# Reading an antibody interface with a YdhG-like protein

The target is a YdhG-like domain-containing protein from Paucilactobacillus suebicus. The site is largely helical, mixes charged and hydrophobic side chains, and takes in a loop near the C-terminus.

Target sequence: MDSLADFFKNINDDDQRKQLHDVLDWITERFPHLRLALVNESPMFTDHKTDIIEFNATEGGIVLISKSKGFEQFKDDISAAGYLKTKDSITIPWQKEIDYGLLDEIIAWQVQMNSNTESYWR

The binder is an antibody Fv, starting from: VH: QVQLQQSGPELVRPGASVKMSCKASGYDITDFAMHWVKQRPGQALEWIGMIFPRSGRATLNQKFRGKATLNVDKSSNTAYMQLSSLTSEDSAVYYCARGIPRLDYWGQGTTLTVSS VL: DIQMTQSPASLSASVGETVTITCRASENIDDILTWYQQKQGKSPQLLVYNADNLAEGVPSRFSGSGSGTQFSLKINSLQPEDFGGYFCQHSYDQPYTFGGGTKLEVK

Co-folded model of the target and the binder:
């Protein structure tokens, strides 16, 4: 898998492909300082040298993945939205609407947790 | 320069309500979460809750549900906290502070005195 | 709720000494631990975040360490301006609880 275009081609359902594409586009517009690229066969948003959040598509839905331990404080909001959470991931089922307000808060937390001139050099 | 300017001291009776303000300058308040913290002398600081000003979504420490209400007025760059059904246990200094996951700027504090 | 146990509650030291303040979390909080300084009559100020990162402008005599449940703030070669209050806080899960504080006083 060599590109984001190839990644999207592997999503067979047209509505699912569009939904994920729209989410990634929204993040690009909302957080224009983040770079989107294919990393280890998955879409990854980075801020300079730091991984911020990874996206994938599964049969169950859109999966957000982060290793920076930032999802726990959102557990009640995630549950209220009908999403599934592990320590490192959130799954947005395909039949659920995207809560862009919640997504904004989650990504902002990840950016602020990891983005600082001093933190880029650790 | 980032500053958080809080409203002046309040002296109120038990059972009343009070509304405190926290005016941000030097940045757009919608860019950071705003937190509220209670400090009584000789006791640990208590996290009251936070609000994401862009969405208006607030979360509260369960201890303060029904006590505190958090709001933001984006046009005035000001966050608000209302405390209701006041008792002497609510007498404290209250701080606003911005950020997540860390509080990088704090207001000067608002002193609330609840006396009969 | 995750409890933060901070020690000592009070500490006397002289200028030039090295001191250590500790915080213990009742359950794992990874490295999501912040230290604040609060001088008498003033609001808190950010000192250390993510357990070991100094906030901008904080002197290098301050250092933080720890992960999981055990955390420390070390102040090397105390200066007159370092006396005051110190608090830890976690932001791993809500509510974001504070330690009980440490009052650092001149001996």
């Amino acid at each position: 898998m060599d590109s984001l275009a190839d990644f999207f081609k592997n999503i067979n359902d047209d509505d699912q492909r569009k939904q994920l594409h729209d989410v990634l586009d929204w993040i690009t517009e909302r957080f224009p300082h983040l770079r989107l690229a294919l990393v280890n066969e998955s879409p990854m948003f980075t801020d300079h040298k730091t991984d911020i959040i990874e996206f994938n598509a599964t049969e169950g839905g859109i999966v957000l993945i982060s290793k920076s331990k930032g999802f726990e404080q959102f557990k009640d909001d995630i549950s209220a939205a009908g999403y599934l959470k592990t320590k490192d991931s959130i799954t947005i089922p395909w039949q659920k609407e995207i809560d862009y307000g919640l997504l904004d808060e989650i990504i902002a937390w990840q950016v602020q947790m990891n983005s600082n001139t001093e933190s880029y050099w650790r | 320069q980032v500053q958080l300017q809080q409203s002046g001291p309040e002296l109120v009776r038990p059972g009343a309500s009070v509304k405190m303000s926290c005016k941000a300058s030097g940045y757009d308040i919608t860019d950071f979460a705003m937190h509220w913290v209670k400090q009584r002398p000789g006791q640990a600081l208590e996290w009251i809750g936070m609000i994401f000003p862009r969405s208006g979504r607030a979360t509260l420490n369960q201890k303060f549900r029904g006590k505190a209400t958090l709001n933001v007025d984006k046009s005035s760059n000001t966050a608000y906290m209302q405390l209701s059904s006041l008792t002497s246990e609510d007498s404290a200094v209250y701080y606003c502070a911005r950020g997540i996951p860390r509080l990088d700027y704090w207001g000067q504090g608002t002193t609330l005195t609840v006396s009969s | 709720d995750i409890q933060m146990t901070q020690s000592p509650a009070s500490l006397s030291a002289s200028v030039g000494e090295t001191v250590t303040i500790t915080c213990r979390a009742s359950e794992n909080i990874d490295d999501i631990l912040t230290w604040y300084q609060q001088k008498q009559g003033k609001s808190p100020q950010l000192l250390v975040y993510n357990a070991d990162n100094l906030a901008e402008g904080v002197p290098s005599r301050f250092s933080g360490s720890g992960s999981g449940t055990q955390f420390s703030l070390k102040i090397n070669s105390l200066q007159p301006e370092d006396f005051g209050g110190y608090f830890c806080q976690h932001s791993y899960d809500q509510p974001y609880t504070f330690g009980g504080g440490t009052k650092l006083e001149v001996k």

Numbering runs sequentially along each chain, and binder residues are marked VH or VL. All structures here come from a model, and all effects on binding are computed from them rather than measured. Each round mutates the best design so far, called the reference, and is compared with it.

## Round 1: VH Phe52 to Ala

Q: VH Phe52, in CDR-H2, rests against target Phe74 and Glu105. What happens when it becomes Ala?

A: Predicted binding is reduced. The model cannot place this variant with confidence, so its contacts are unknown, but a methyl group probably cannot fill the space the ring occupies.

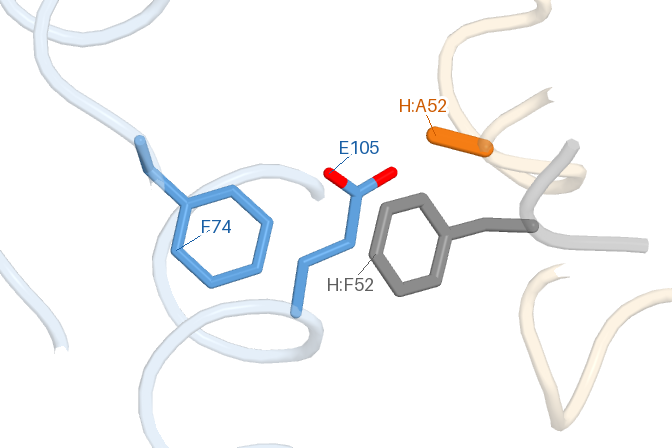
VH Phe52 to Ala beside target Phe74 and Glu105, with the old side chain gray, the new one orange and target residues blue. In every panel, a dashed line is a polar contact in that particular model; a bond that most other predictions lack is treated as absent in the text.

## Round 2: VL Tyr49 to Thr

Q: The framework residue VL Tyr49 hydrogen-bonds to target Asn116. How does Thr, which also has a hydroxyl, compare?

A: Predicted affinity falls, and no reliable pose emerges. The hydroxyl of Thr sits much closer to the backbone and presumably cannot reach as far.

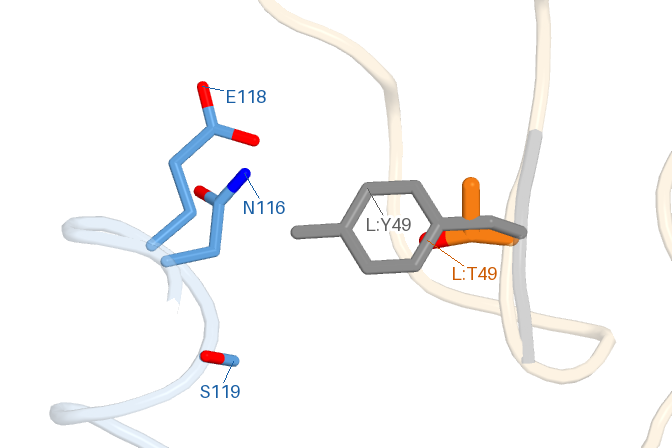
VL Tyr49 to Thr, overlaid on the earlier pose, with target Asn116, Glu118 and Ser119.

## Round 3: VL Glu56 to Asp

Q: VL Glu56, in CDR-L2, only grazes target Glu118. What does shortening it to Asp do?

A: Predicted binding is essentially unchanged, and the reference keeps Glu. The Asp has no lasting target contact, while VH Phe32 gains one with target Tyr120. This side chain seems to contribute little.

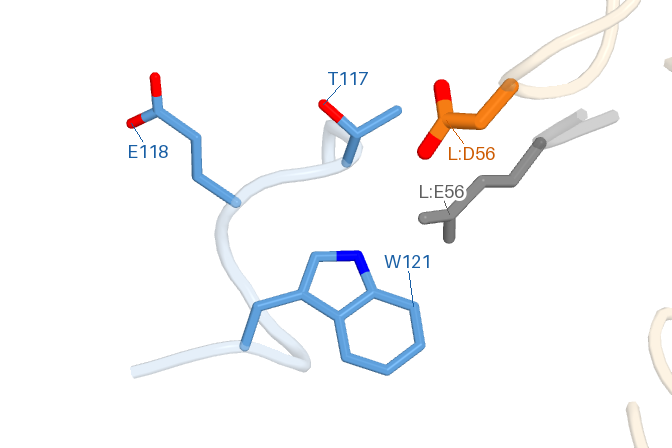
VL Glu56 to Asp, with target Thr117, Glu118 and Trp121.

## Round 4: VL Ser91 to Thr and VL Asp93 to Ile

Q: In CDR-L3, VL Ser91 brushes target Gln73 and Trp109. VL Asp93 forms a salt bridge with target Lys75 but also lies against the like-charged target Glu72. How do Thr at 91 and Ile at 93 fare?

A: The pair is disfavored by the calculation, and its placement is uncertain. Losing the salt bridge may outweigh any relief from repulsion, or the branched side chains may crowd the loop. The two effects cannot be separated.

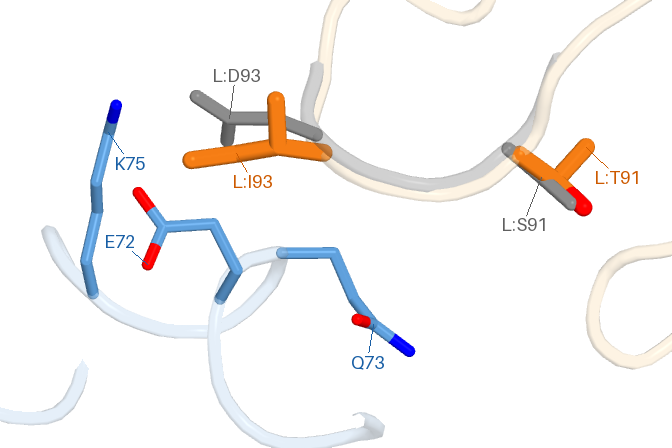
VL Ser91 to Thr and VL Asp93 to Ile, overlaid on the earlier pose, with target Glu72, Gln73 and Lys75.

## Round 5: VL Asp30 to Tyr and VL Ile32 to Val

Q: In CDR-L1, VL Asp30 touches target Lys69, and VL Ile32 touches target Met113. What if they become Tyr and Val?

A: By the model, this variant is less likely to bind, and its pose is unresolved. It gives up a negative charge beside a lysine and some hydrophobic bulk, and either loss could matter.

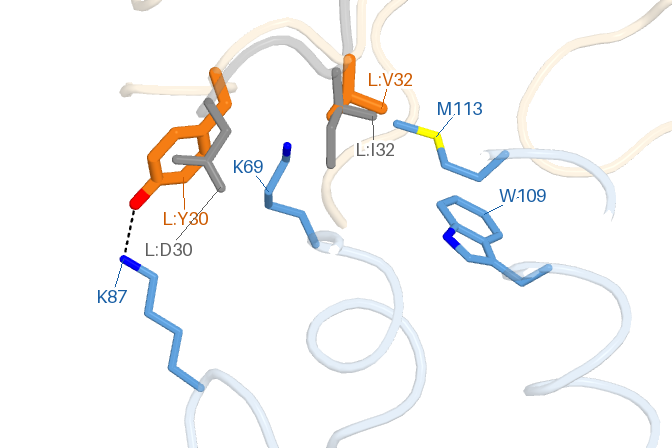
VL Asp30 to Tyr and VL Ile32 to Val, with target Lys69, Lys87, Trp109 and Met113.

## Round 6: VL Asn50 to Asp

Q: VL Asn50, in CDR-L2, sits against target Met113 and hydrogen-bonds to its backbone. What comes of swapping in the similarly shaped Asp?

A: Predicted affinity is lower. There is no dependable structure to inspect, but Asp lacks the amide's hydrogen-bond donor, and its charge would probably sit poorly beside a backbone carbonyl.

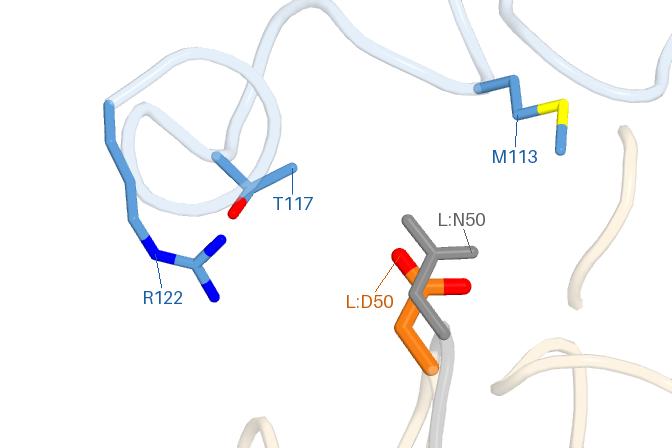
VL Asn50 to Asp, with target Met113, Thr117 and Arg122.

## Round 7: VH Ser55 to Lys

Q: VH Ser55, in CDR-H2, hydrogen-bonds to target Glu105. How does a positively charged Lys do here?

A: The mutation reduces predicted binding and leaves the pose in doubt. Lys may be too long for this spot, and nearby VH Arg57 already pairs with that glutamate. The starting design remains the reference.

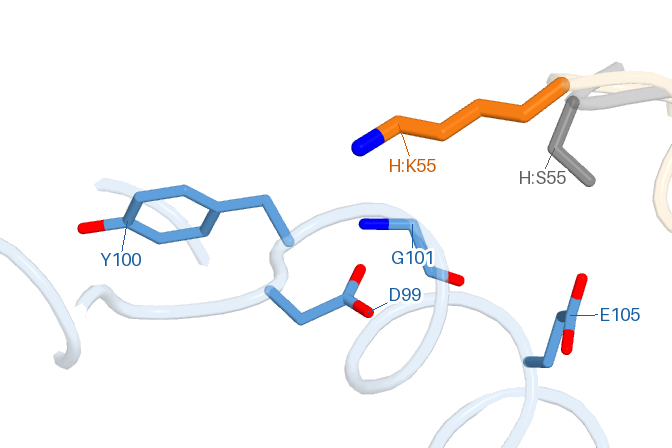
VH Ser55 to Lys, overlaid on the earlier pose, with target Asp99, Tyr100, Gly101 and Glu105.

## Round 8: VL Gln94 to Phe

Q: VL Gln94, in CDR-L3, hydrogen-bonds to the backbone of target Gln73. What follows when Phe replaces it?

A: Predicted affinity rises, and this becomes the reference. The ring lies against target Gln73, which also gains a hydrogen bond from the backbone of VL Ser91. A broad, rigid surface apparently serves better here than a flexible amide, even against a polar partner.

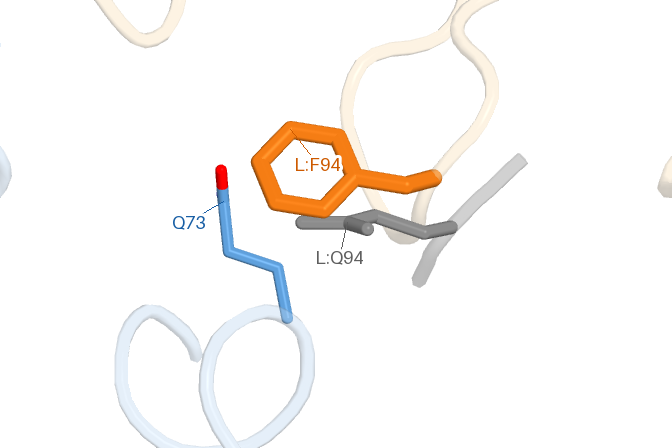
VL Gln94 to Phe, with target Gln73.

## Round 9: VH Arg54 to Ser

Q: VH Arg54, in CDR-H2, makes a salt bridge with target Asp104 while pressing against the like-charged target Arg30. What is the net effect of Ser?

A: Predicted binding is improved, and Ser is carried forward. It hydrogen-bonds to target Asp104, although target Glu105 loses its hydrogen bond with VH Ser55 and its packing with VH Arg57. Removing the repulsion between arginines plausibly outweighs these losses and that of the salt bridge.

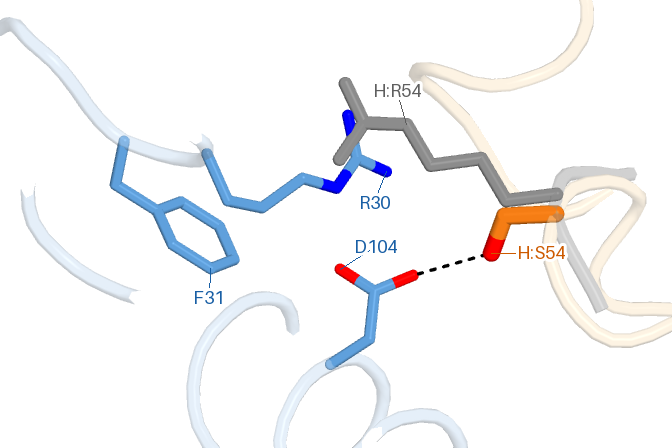
VH Arg54 to Ser, with target Arg30, Phe31 and Asp104.

## Round 10: VH Phe32 to Tyr and VH Ser54 to Leu

Q: VH Phe32, in CDR-H1, leans on target Gln112, and VH Ser54 has its hydrogen bond to target Asp104. What do Tyr at 32 and Leu at 54 bring?

A: The calculation favors the pair, and both enter the reference. Tyr keeps the contact with target Gln112, while Leu fits against target Arg30 and Asp104. Leu may supply packing without the charge conflict of Arg, but neither mutation is tested alone, so the gain belongs to the pair.

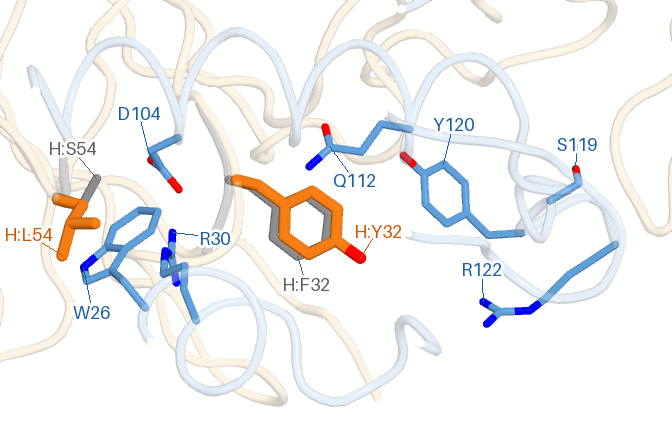
VH Phe32 to Tyr and VH Ser54 to Leu, with target residues including Arg30, Asp104 and Gln112.

## Round 11: VH Ala33 to Ile

Q: VH Ala33, in CDR-H1, has no consistent contact with the target. What does the larger Ile do?

A: Predicted affinity falls sharply, and the model settles on no clear pose. Target contacts do not explain this. Perhaps the added bulk disturbs the antibody's own loops.

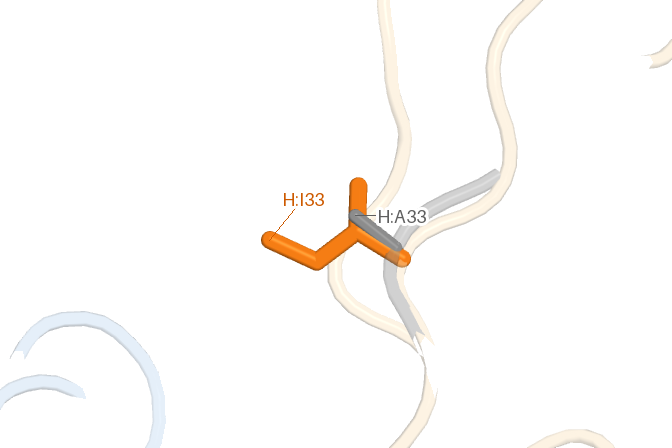
VH Ala33 to Ile, with no target residue near enough to draw.

## Round 12: VH Leu54 to Ile and VH Ser55 to Thr

Q: VH Leu54 contacts target Arg30 and Asp104, while VH Ser55 now just skims target Gly101 and Glu105. How do their close relatives Ile and Thr compare?

A: Predicted binding is greatly reduced. Ile keeps target Asp104 but loses Arg30, and Thr meets target Gly101. Elsewhere, VH Asp31 loses its backbone hydrogen bond to target Gln112, and VL Glu56 its packing against target Glu118. Both new residues branch next to the backbone, which may reshape the loop, though either could be responsible.

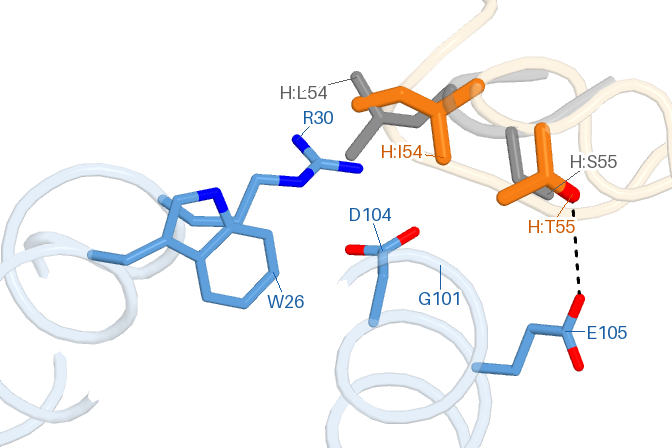
VH Leu54 to Ile and VH Ser55 to Thr, with target Trp26, Arg30, Gly101, Asp104 and Glu105.

## Round 13: VH Ala33 to Ile and VH Ile100 to Leu

Q: VH Ile100, in CDR-H3, lies on target Trp109, and its backbone hydrogen-bonds to target Gln112. What if it becomes Leu while VH Ala33, with no regular target partner, becomes Ile?

A: The variant is far less likely to bind, by the model, and has no trustworthy pose. Ile at VH 33 causes a large drop alone, so this says little about Leu.

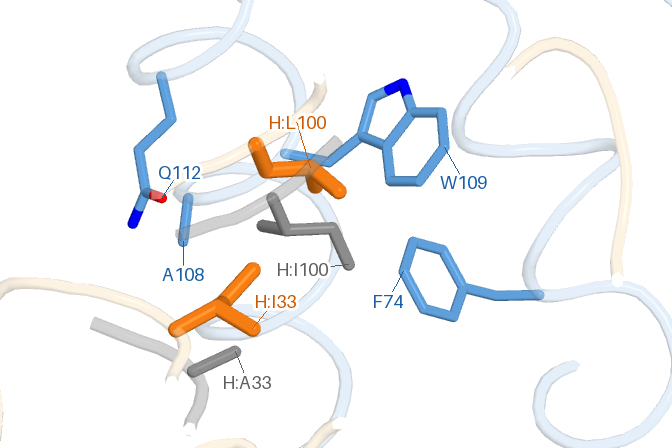
VH Ala33 to Ile and VH Ile100 to Leu, with target Phe74, Ala108, Trp109 and Gln112.

## Round 14: VH Tyr105 to Asn

Q: VH Tyr105, in CDR-H3, rests on target Tyr120. What is the effect of trading its ring for Asn?

A: Predicted affinity stays about level, and the reference keeps Tyr. Asn makes no persistent contact, VL Gln45 stops packing against target Tyr120, and VL Glu56 loses a backbone hydrogen bond with target Ser119. These contacts with the target's tail appear to count for little.

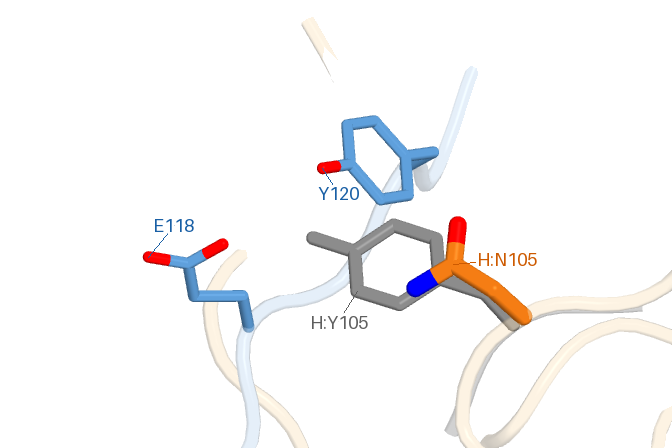
VH Tyr105 to Asn, with target Glu118 and Tyr120.

## Round 15: VH Ala33 to Ile and VL Asp93 to Asn

Q: VL Asp93 forms a salt bridge with target Lys75, while VH Ala33 holds no stable target contact. How does Asn at the former fare with Ile at the latter?

A: The combination is strongly disfavored by the calculation, and its contacts cannot be read reliably. Ile at VH 33 could again account for the drop, leaving the value of the salt bridge open.

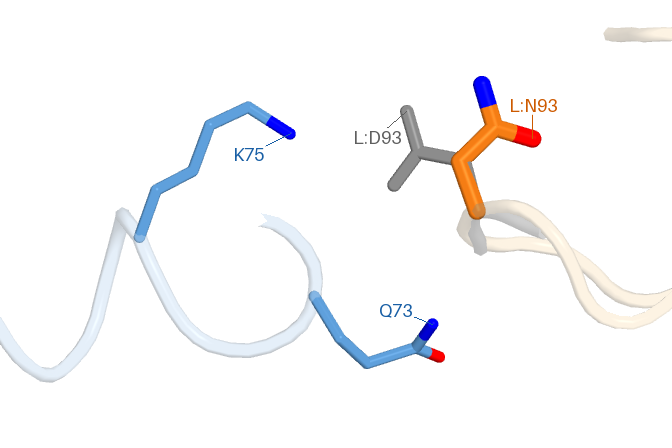
VL Asp93 to Asn, overlaid on the earlier pose, with target Gln73 and Lys75.

## Round 16: VL Ile32 to Arg

Q: VL Ile32 now nestles against target Lys69 and Trp109. What happens with Arg in its place?

A: Predicted affinity is much lower. Arg touches target Met113 instead, and distant contacts shift. VH Ser55 and VH Pro101 gain contacts, but VH Arg57 loses a salt bridge with target Asp77, VH Asp31 its hydrogen bond to target Gln112, and VL Gln45 its packing against target Tyr120. A long, positive side chain near target Lys69 may push the whole interface out of position.

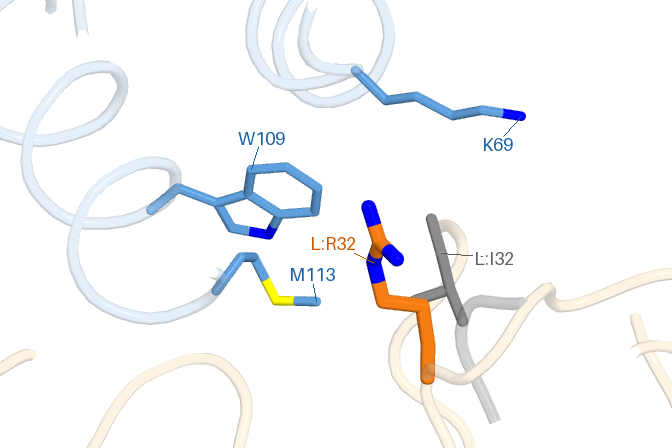
VL Ile32 to Arg, with target Lys69, Trp109 and Met113.

## The resulting design

The best design is the reference from round 10: VH: QVQLQQSGPELVRPGASVKMSCKASGYDITDYAMHWVKQRPGQALEWIGMIFPLSGRATLNQKFRGKATLNVDKSSNTAYMQLSSLTSEDSAVYYCARGIPRLDYWGQGTTLTVSS VL: DIQMTQSPASLSASVGETVTITCRASENIDDILTWYQQKQGKSPQLLVYNADNLAEGVPSRFSGSGSGTQFSLKINSLQPEDFGGYFCQHSYDFPYTFGGGTKLEVK

It carries VH Phe32 to Tyr, VH Arg54 to Leu (by way of Ser) and VL Gln94 to Phe. Its predicted binding is greatly improved over the start, and the modelled interface is moderately confident.

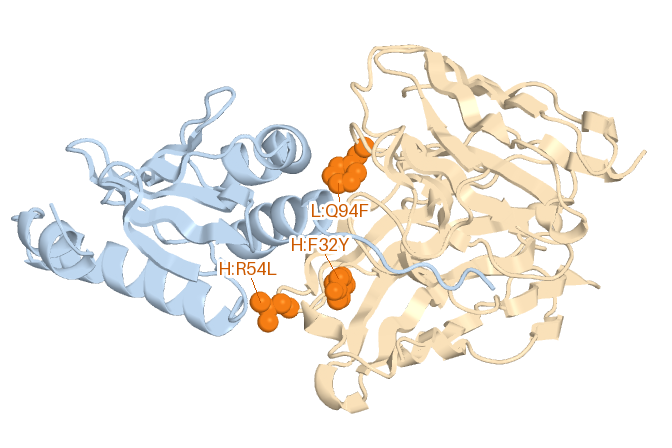
The whole final complex, with the target pale blue, the binder pale orange and side chains that differ from the start as orange spheres.

## What this target wants from a binder

In the model, VH Ile100, Pro101 and Arg102 hold the target's Trp109, Gln112 and Met113, while VH Arg57 pairs with target Asp77, Asp99 and Glu105. None of these binder residues is mutated alone, so their importance is inferred from contacts.

The predictions favor aromatic rings at VH 52 and VL 94, around target Gln73 and Phe74. They favor an uncharged residue at VH 54 beside target Arg30, with Leu doing best in combination with Tyr at VH 32. They also favor keeping VL Tyr49 to reach target Asn116, the neutral amide of VL Asn50 at target Met113, hydrophobic Ile at VL 32, and small residues at VH 33 and VH 55.

They disfavor positive charge at VH 54, VH 55 and VL 32, negative charge at VL 50, Ile at VH 33, and Ile with Thr at VH 54 and 55. VL 56 and VH 105, by the target's tail, tolerate the substitutions tried with little predicted effect.